# Nanobody variants against a phage PhiH1 repressor protein

The target is the phage PhiH1 repressor protein from Halalkalicoccus, possibly a single domain of it: MSDGLLSRLVRGGFREQQARLRIDWMTHTDERVMEQLVEGPMRPAEIATSLEKSEEYVADRCRQLAIRDLLEREGGEYRLAERGRAYLSGELDPEELAD

The starting nanobody, numbered sequentially rather than by an antibody scheme, is: QVQLQESGGGLVQSGGSLRLSCAASRNSFYLRILGWYRQAPGNQRELVASIIGSSRTDYVDSVKGRFTISRDIAENTVYLQMNSLNPEDTAVYYCKGSTHFIFSGREYWGKGTQVTVSS

Predicted starting complex, target first:
Amino acid sequence: MSDGLLSRLVRGGFREQQARLRIDWMTHTDERVMEQLVEGPMRPAEIATSLEKSEEYVADRCRQLAIRDLLEREGGEYRLAERGRAYLSGELDPEELAD
Amino acid sequence: QVQLQESGGGLVQSGGSLRLSCAASRNSFYLRILGWYRQAPGNQRELVASIIGSSRTDYVDSVKGRFTISRDIAENTVYLQMNSLNPEDTAVYYCKGSTHFIFSGREYWGKGTQVTVSS
Repeated sequence: MSDGLLSRLVRGGFREQQARLRIDWMTHTDERVMEQLVEGPMRPAEIATSLEKSEEYVADRCRQLAIRDLLEREGGEYRLAERGRAYLSGELDPEELAD
Repeated sequence: QVQLQESGGGLVQSGGSLRLSCAASRNSFYLRILGWYRQAPGNQRELVASIIGSSRTDYVDSVKGRFTISRDIAENTVYLQMNSLNPEDTAVYYCKGSTHFIFSGREYWGKGTQVTVSS
């Protein structure tokens, strides 16, 4: 594997990594929560079971994601909002989520 | 869990073209970074092209101008258009998708599709 080739591709990804680091409120659990919602809405308890995390913790993350319009709350469930889909797909610039 | 499957490989004469497809078994829009890799016999697997989202592409020098990566997020598919093929492009081509760079992102690999370029 050429070091030059890896460096060039990592450089493109380096900017993405740096932008992600500036979203200091977002945990990796937040990304896993959004991934769980790809196929449809779920309750925090269902997400917590899937991620092997406490329901209380997952419910807090869902609220934080909803505050930033990445999720939408519908009754006792959350669904992935359009902004959340754009974040996961790489269409949204991560810097838009930095506080 | 998403599974990636490549298709479109085969035998082609030098100077010819092939279009590889990588289809996901279910919604794959959440794979932020997609790429094509290749491995020739006796060599290590090497990155060929990558795409972030649907528009930020990158290529290794040896394929620039000849290969084009593209992604249709709605169709859960990523493509590699390969033009002006030469025997050095002979390899098994693999699709890879991943969620992000920094945290415990998940990587998914296809099983590969053989591309053979005859002189």

Every structure and binding outcome here is predicted, and none has been measured.

## 1. G53N/F103Y

For the G53N/F103Y variant, predicted affinity falls relative to the starting parent sequence, which stays. In CDR3, F103 lies against target R20 and H28. Tyrosine keeps H28 and hydrogen-bonds to the I23 backbone, while N53 in CDR2 gives up glycine's light touch on target S89–E91. The binder moves, losing the salt bridge from its R32 to target E16, which may offset what tyrosine adds.

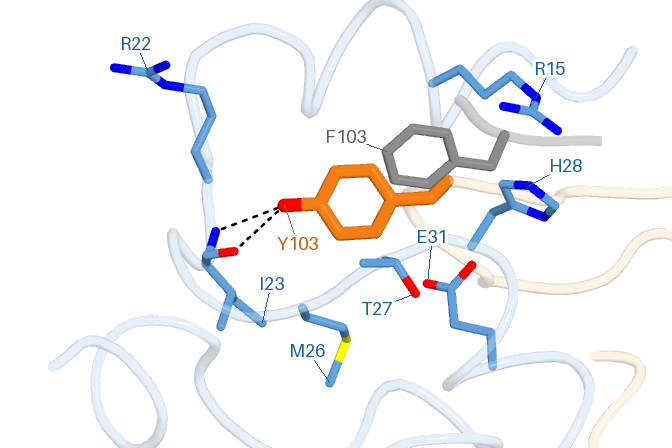
F103Y near target I23, M26, H28 and E31, with the old side chain gray, the new one orange and target residues blue. Throughout, dashed lines are the polar contacts of just the one model drawn; the discussion ignores those that don't recur across predictions.

## 2. R32A/F103L

I expect R32A/F103L to strengthen binding, and it becomes the parent sequence. Both changes remove contacts: alanine in CDR1 gives up arginine's bonds to target E16 and the Y87 backbone, and L103 finds no lasting partner. However, the binder resettles with its F101 against target E31 and L88. Removing bulk may permit a better fit, though neither change can be credited alone.

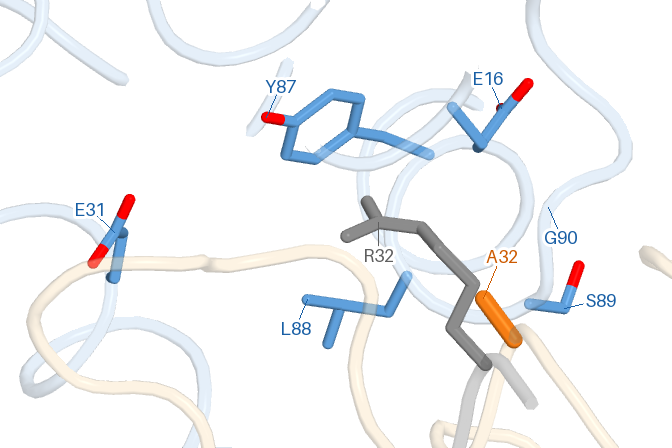
R32A with target E16 and Y87–G90.

## 3. Y59W/S98Y

The computed verdict on Y59W/S98Y is weaker binding, so the parent sequence stands. Neither position 59 in CDR2 nor 98 in CDR3 holds the target, before or after. The larger rings add no contact, and binder F101 slips off target L88, so any effect is probably indirect.

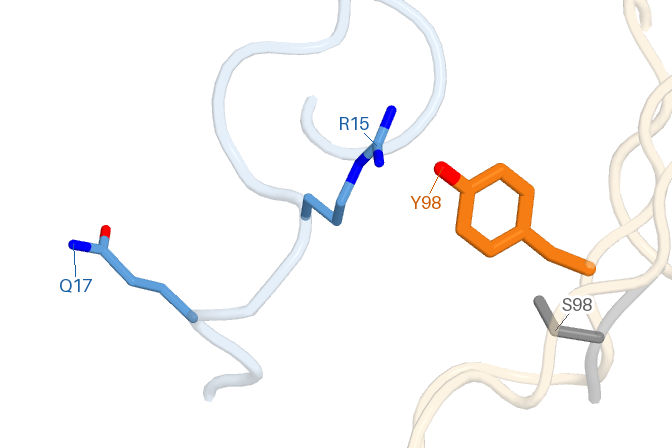
S98Y with target R15 and Q17.

## 4. H100N/E107D

With H100N/E107D, modelled affinity rises, and both CDR3 changes carry forward. H100 rests on target Y87 and hydrogen-bonds to its backbone, whereas the smaller asparagine lies against E31. Position 107 stays out of contact. As the binder shifts, its I52 reaches target G13 and its R56 pairs with D93, but F101 leaves E31 and L88. These trades do not clearly explain the gain.

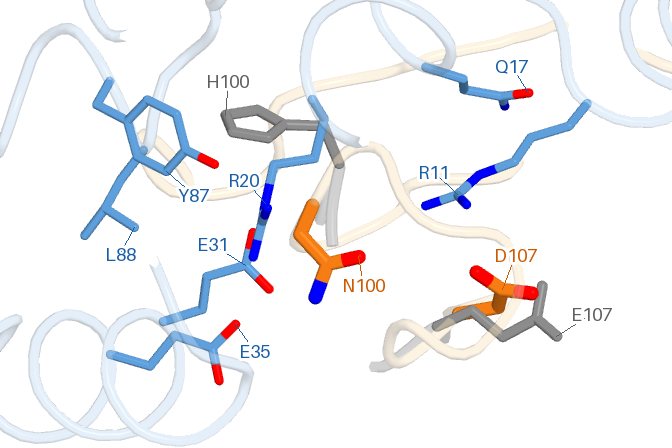
H100N/E107D with target R20, E31, E35 and Y87.

## 5. G53L/R56K/S104Q

My prediction is that G53L/R56K/S104Q weakens binding, leaving the parent sequence in place. CDR2 loses both the backbone hydrogen bond from G53 to target S89 and the salt bridges from R56 to E16 and D93. Lysine keeps the charge, yet only grazes target D3 in an altogether different binding orientation. Q104 in CDR3 bonds to target H28 and E31, apparently too little to compensate.

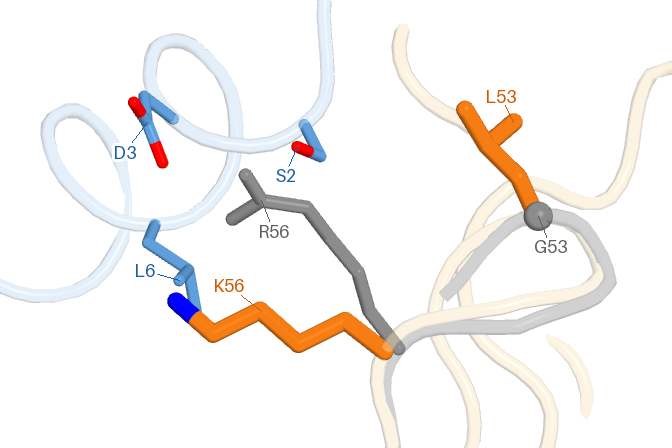
R56K and G53L near target S2, D3 and L6, with the old binder laid onto the new pose.

## 6. D58N/L103F

Predicted binding worsens with D58N/L103F, and neither change is kept. Position 58 in CDR2 has no stable contact in either form. L103 only brushes target Q17, while phenylalanine lies against H28 and E31 and bonds to E31 through its backbone. That looks useful, but the accompanying shift separates binder R56 from target D93 and binder T99 from E35.

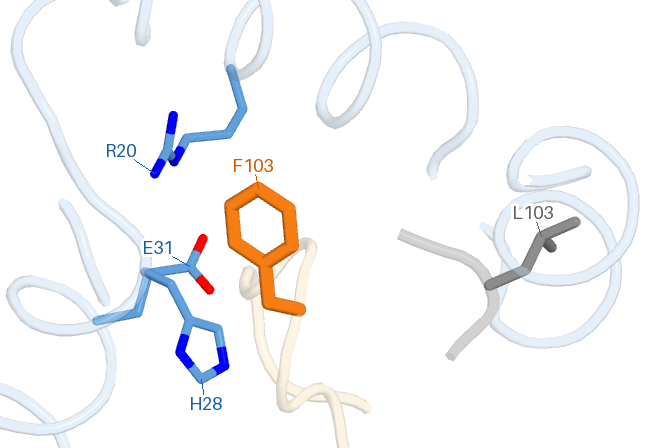
L103F with target R20, H28 and E31, the old binder laid onto the new pose.

## 7. N100G/G105S

For the N100G/G105S variant, computed affinity drops below that of the parent sequence, which is retained. The binder docks differently: position 100 leaves target E31 and, as glycine, merely skims L5 and R8. Position 105 remains unengaged. Moving a glycine within CDR3 may alter the loop's preferred shape, but the two changes cannot be separated here.

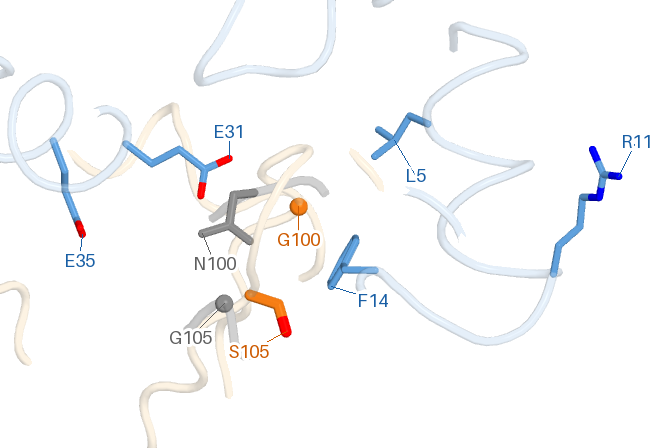
N100G/G105S with target L5, R11, F14, E31 and E35.

## 8. Y30M/L31M/L103A

I expect weaker binding from Y30M/L31M/L103A, so it is set aside. In CDR1, M30 keeps tyrosine's contacts with target V38 and L88 and adds S89, while position 31 stays marginal. A103 loses leucine's slight contact with target Q17. The likelier cost is next door, where binder F29 comes away from target V38, R85 and L88. A substitution can preserve its own contacts while a neighbour's disappear.

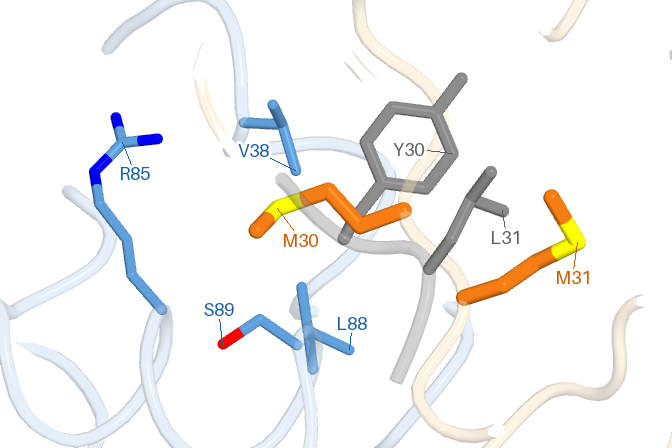
Y30M/L31M with target V38, R85, L88 and S89.

## 9. S98G/L103F

The modelled verdict on S98G/L103F is worse binding, and the parent sequence is unchanged. Position 98 stays clear of the target. F103 again replaces a glancing contact with a fuller one, covering target T27, H28 and E31, but binder I52 in CDR2 loses G13 and E16. A gain in one loop seems to be paid for in another.

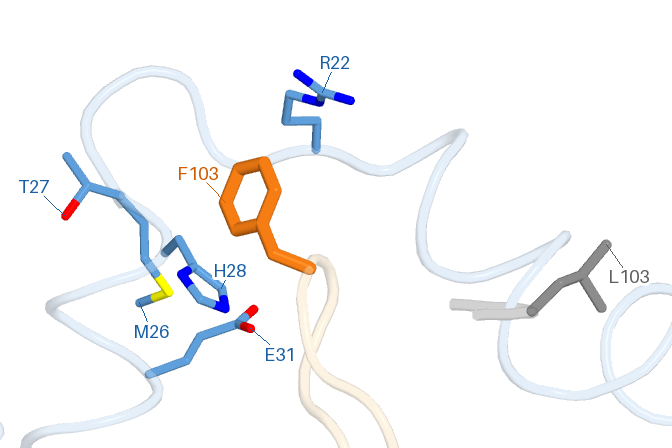
L103F with target M26, T27, H28 and E31, the old binder laid onto the new pose.

## 10. N100G/L103F/R106K

With N100G/L103F/R106K, predicted affinity increases, giving a new parent sequence. G100 trades asparagine's contact with target E31 for a backbone hydrogen bond to R20. F103 settles on T27, H28 and E31, and K106 preserves arginine's salt bridge to target E35. Binder I33 also takes over target G13 from I52.

N100G and L103F each appeared in less favorable variants, so context matters. Glycine may let CDR3 seat the ring at less cost, although R106K could also contribute.

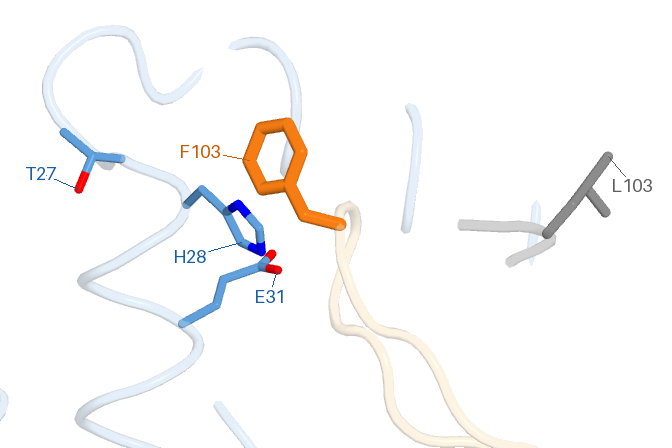
L103F with target T27, H28 and E31, the old binder laid onto the new pose.

## 11. F29D/D58M/F101L

My prediction is that F29D/D58M/F101L weakens binding severely, and it is dropped. No reliable complex emerges, so only the old contacts can be read. F29 covers target V38, L80, R85 and L88, D58 pairs with R15, and F101 lies against E31, E35 and L88. Putting a charged aspartate on the largely hydrophobic F29 site is plausibly costly, but all three changes disturb working contacts.

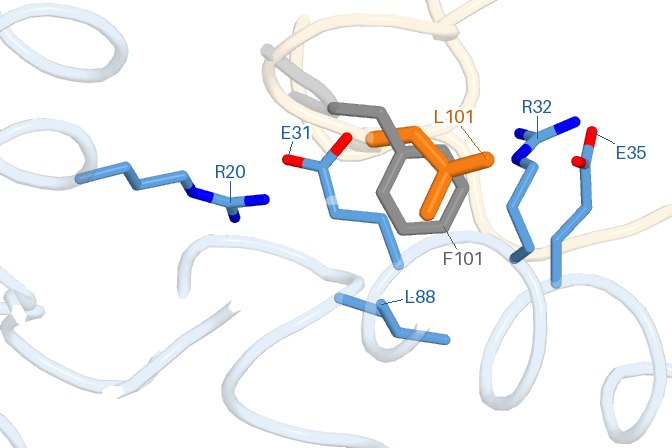
F101L with target R20, E31, E35 and L88, the variant laid onto the earlier design's pose.

## 12. D58N/G100K

Computed binding is far worse with D58N/G100K, so the parent sequence stays. Neutral N58 loses the salt bridge to target R15. K100 reaches target F14 and Y87 in place of glycine's backbone bond to R20, while binder I33 and I52 lift off G13 and E16. The long side chain may find its new partners by displacing the binder.

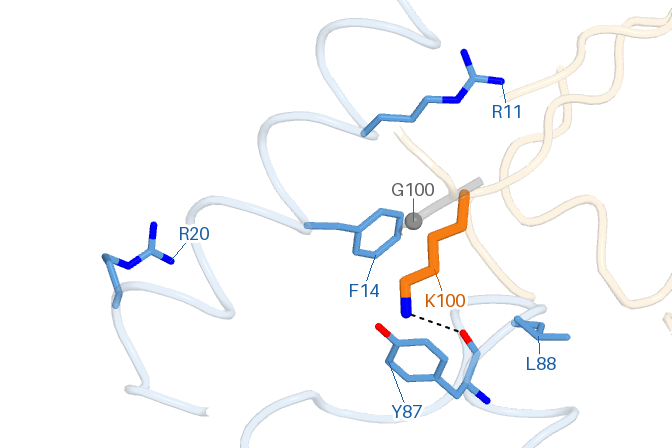
G100K with target F14, R20, Y87 and L88.

## 13. L34F/G105S

For the L34F/G105S variant, modelled affinity goes up, and it becomes the parent sequence. Position 34 in CDR1 engages the target in neither form, and S105 only just reaches target Q17. Backbone bonds from binder G53 to target S89 and from G100 to R20 are actually lost. The contacts do not explain this result; better internal support for the loops is one possibility.

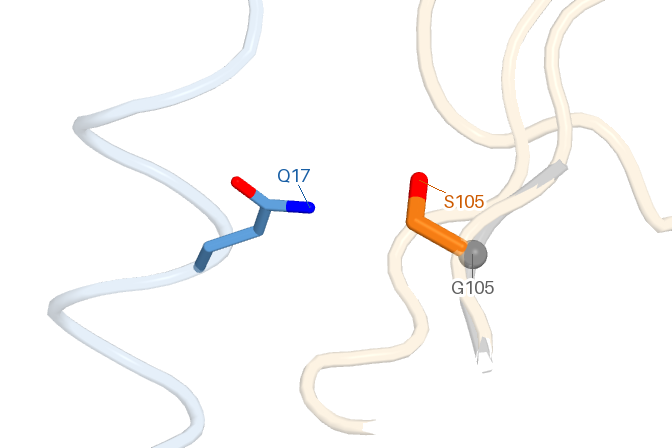
G105S beside target Q17.

## 14. N27F/L31W

I expect N27F/L31W to weaken binding greatly, and neither CDR1 change is kept. F27 loses asparagine's faint contact with target R85, and W31 gets no closer a hold on L88 and S89 than leucine does. Between them, binder F29 loses target V38, L80 and R85. The added rings appear to unseat the one that is already well placed.

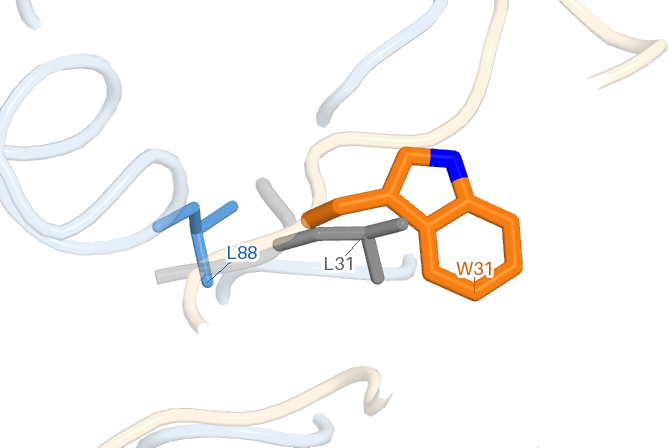
L31W beside target L88.

## 15. F29L/I102R

The predicted verdict on F29L/I102R is weaker binding, and the parent sequence holds. L29 retains target V38 and R85 and gains a backbone bond to S89, but misses L80 and L88. R102 keeps isoleucine's contacts and hydrogen-bonds to the target backbone at R20, I23 and M26, while binder F103 loses its bond to E31. The extra polar bonds may not repay the lost hydrophobic coverage and the cost of stripping water from arginine.

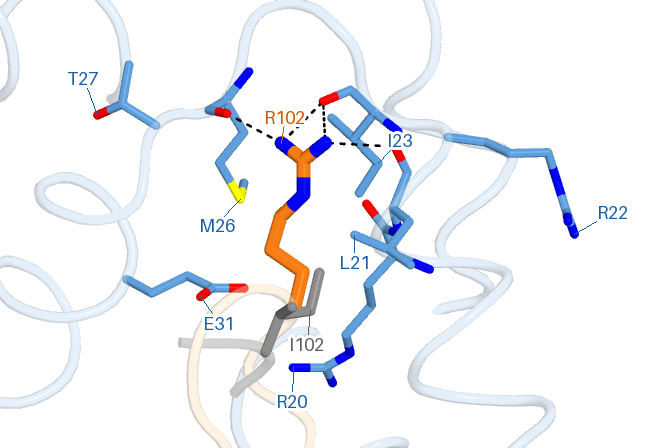
I102R with target R20, L21, I23, M26 and E31.

## 16. L31D/G100F

With L31D/G100F, computed affinity falls steeply, and the variant is discarded without yielding a trustworthy structure. In the parent sequence, L31 skirts target L88 and S89, and G100 sits just off Q17 and R20. Light contact need not mean spare room: phenylalanine may crowd that helix, and aspartate would put a charge near a leucine.

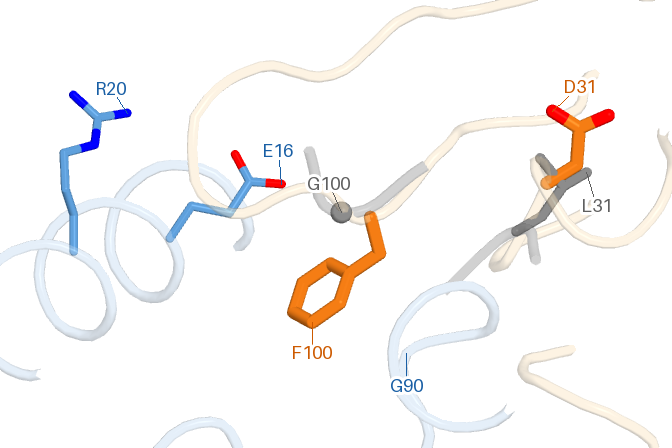
G100F and L31D with target E16, R20 and G90.

## 17. I33Y/G53L

My expectation for I33Y/G53L is much weaker binding, so the parent sequence remains. I33 fits against target G13, where the lack of a side chain lets it approach the helix closely. Tyrosine instead grazes target D3 in a different docking arrangement. L53 only brushes target S89, where glycine skims S89–E91. Either enlargement could prevent the close approach.

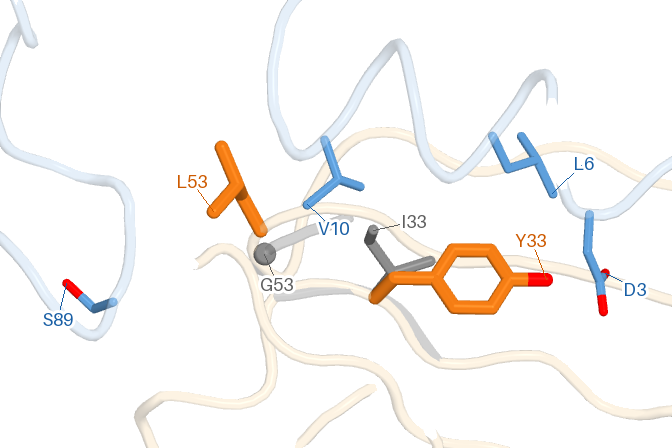
I33Y and G53L with target D3, L6, V10 and S89, the old binder laid onto the new pose.

## 18. A32F/R56D/G100F

Modelled binding is far poorer with A32F/R56D/G100F, and these changes are not kept. The complex cannot be placed with any certainty. A32 and G100 both sit near target R20, where two rings could compete for space. R56D also replaces the salt-bridge partner of target E16 with a like charge. Crowding and repulsion are both plausible.

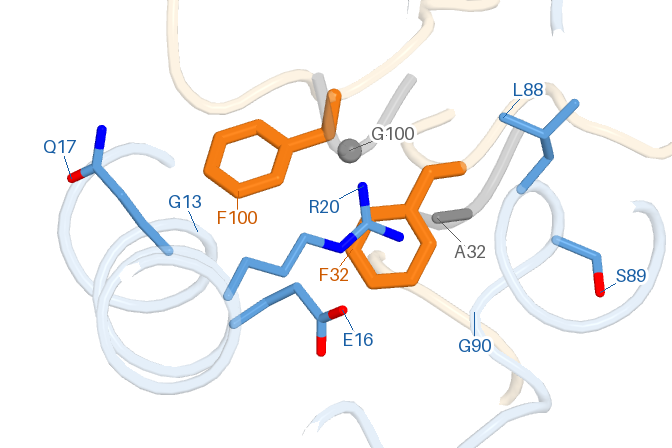
A32F and G100F with target E16, Q17, R20 and L88–G90.

## The final design

The best design is variant 13, predicted to bind far better than the start, with a confidently modelled interface. It carries R32A/L34F/H100G/G105S/R106K/E107D, with F103 restored: QVQLQESGGGLVQSGGSLRLSCAASRNSFYLAIFGWYRQAPGNQRELVASIIGSSRTDYVDSVKGRFTISRDIAENTVYLQMNSLNPEDTAVYYCKGSTGFIFSSKDYWGKGTQVTVSS

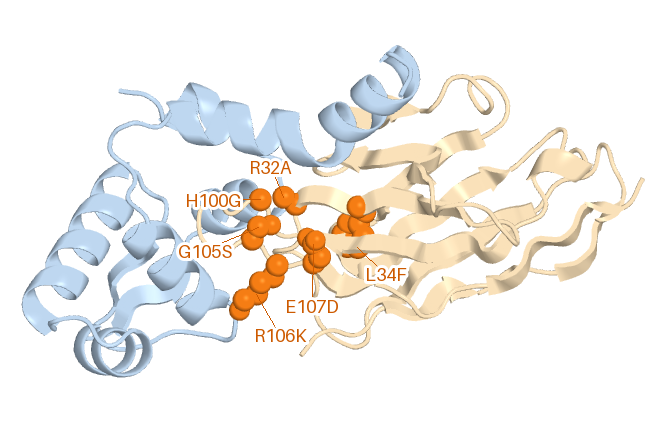
The final complex, with the target pale blue, the binder pale orange and side chains that differ from the start as orange spheres.

## What this target wants

The predictions favor aromatic and hydrophobic side chains at the centre of the interface. Binder F29 covers target V38, L80, R85 and L88, supported by Y30, and variants that replace or dislodge it fare worse. In CDR3, F101 lies against target E31, E35 and L88, I102 against R20 and L21, and F103 against H28, with the backbones of 102 and 103 bonding to E31. The value of F103 depends on the surrounding sequence. Binder I33 and I52 add aliphatic contacts at target G13 and E16.

Around these, the models favor complementary charge: binder R26, R56 and K106 pair with target E39, E16 and E35, and binder D58 now pairs with R11. Binder S54 and framework R71 hydrogen-bond to target E91 and the S89 backbone.

Small residues are favored at binder positions 32, 53 and 100. The things to avoid are extra bulk there or beside F29, charge on the hydrophobic patch, and loss of the salt bridges at 56 and 58. Because every change came with others, these preferences remain inferences, but new contacts at an edited residue repeatedly accompany weaker predicted binding when established ones are lost elsewhere.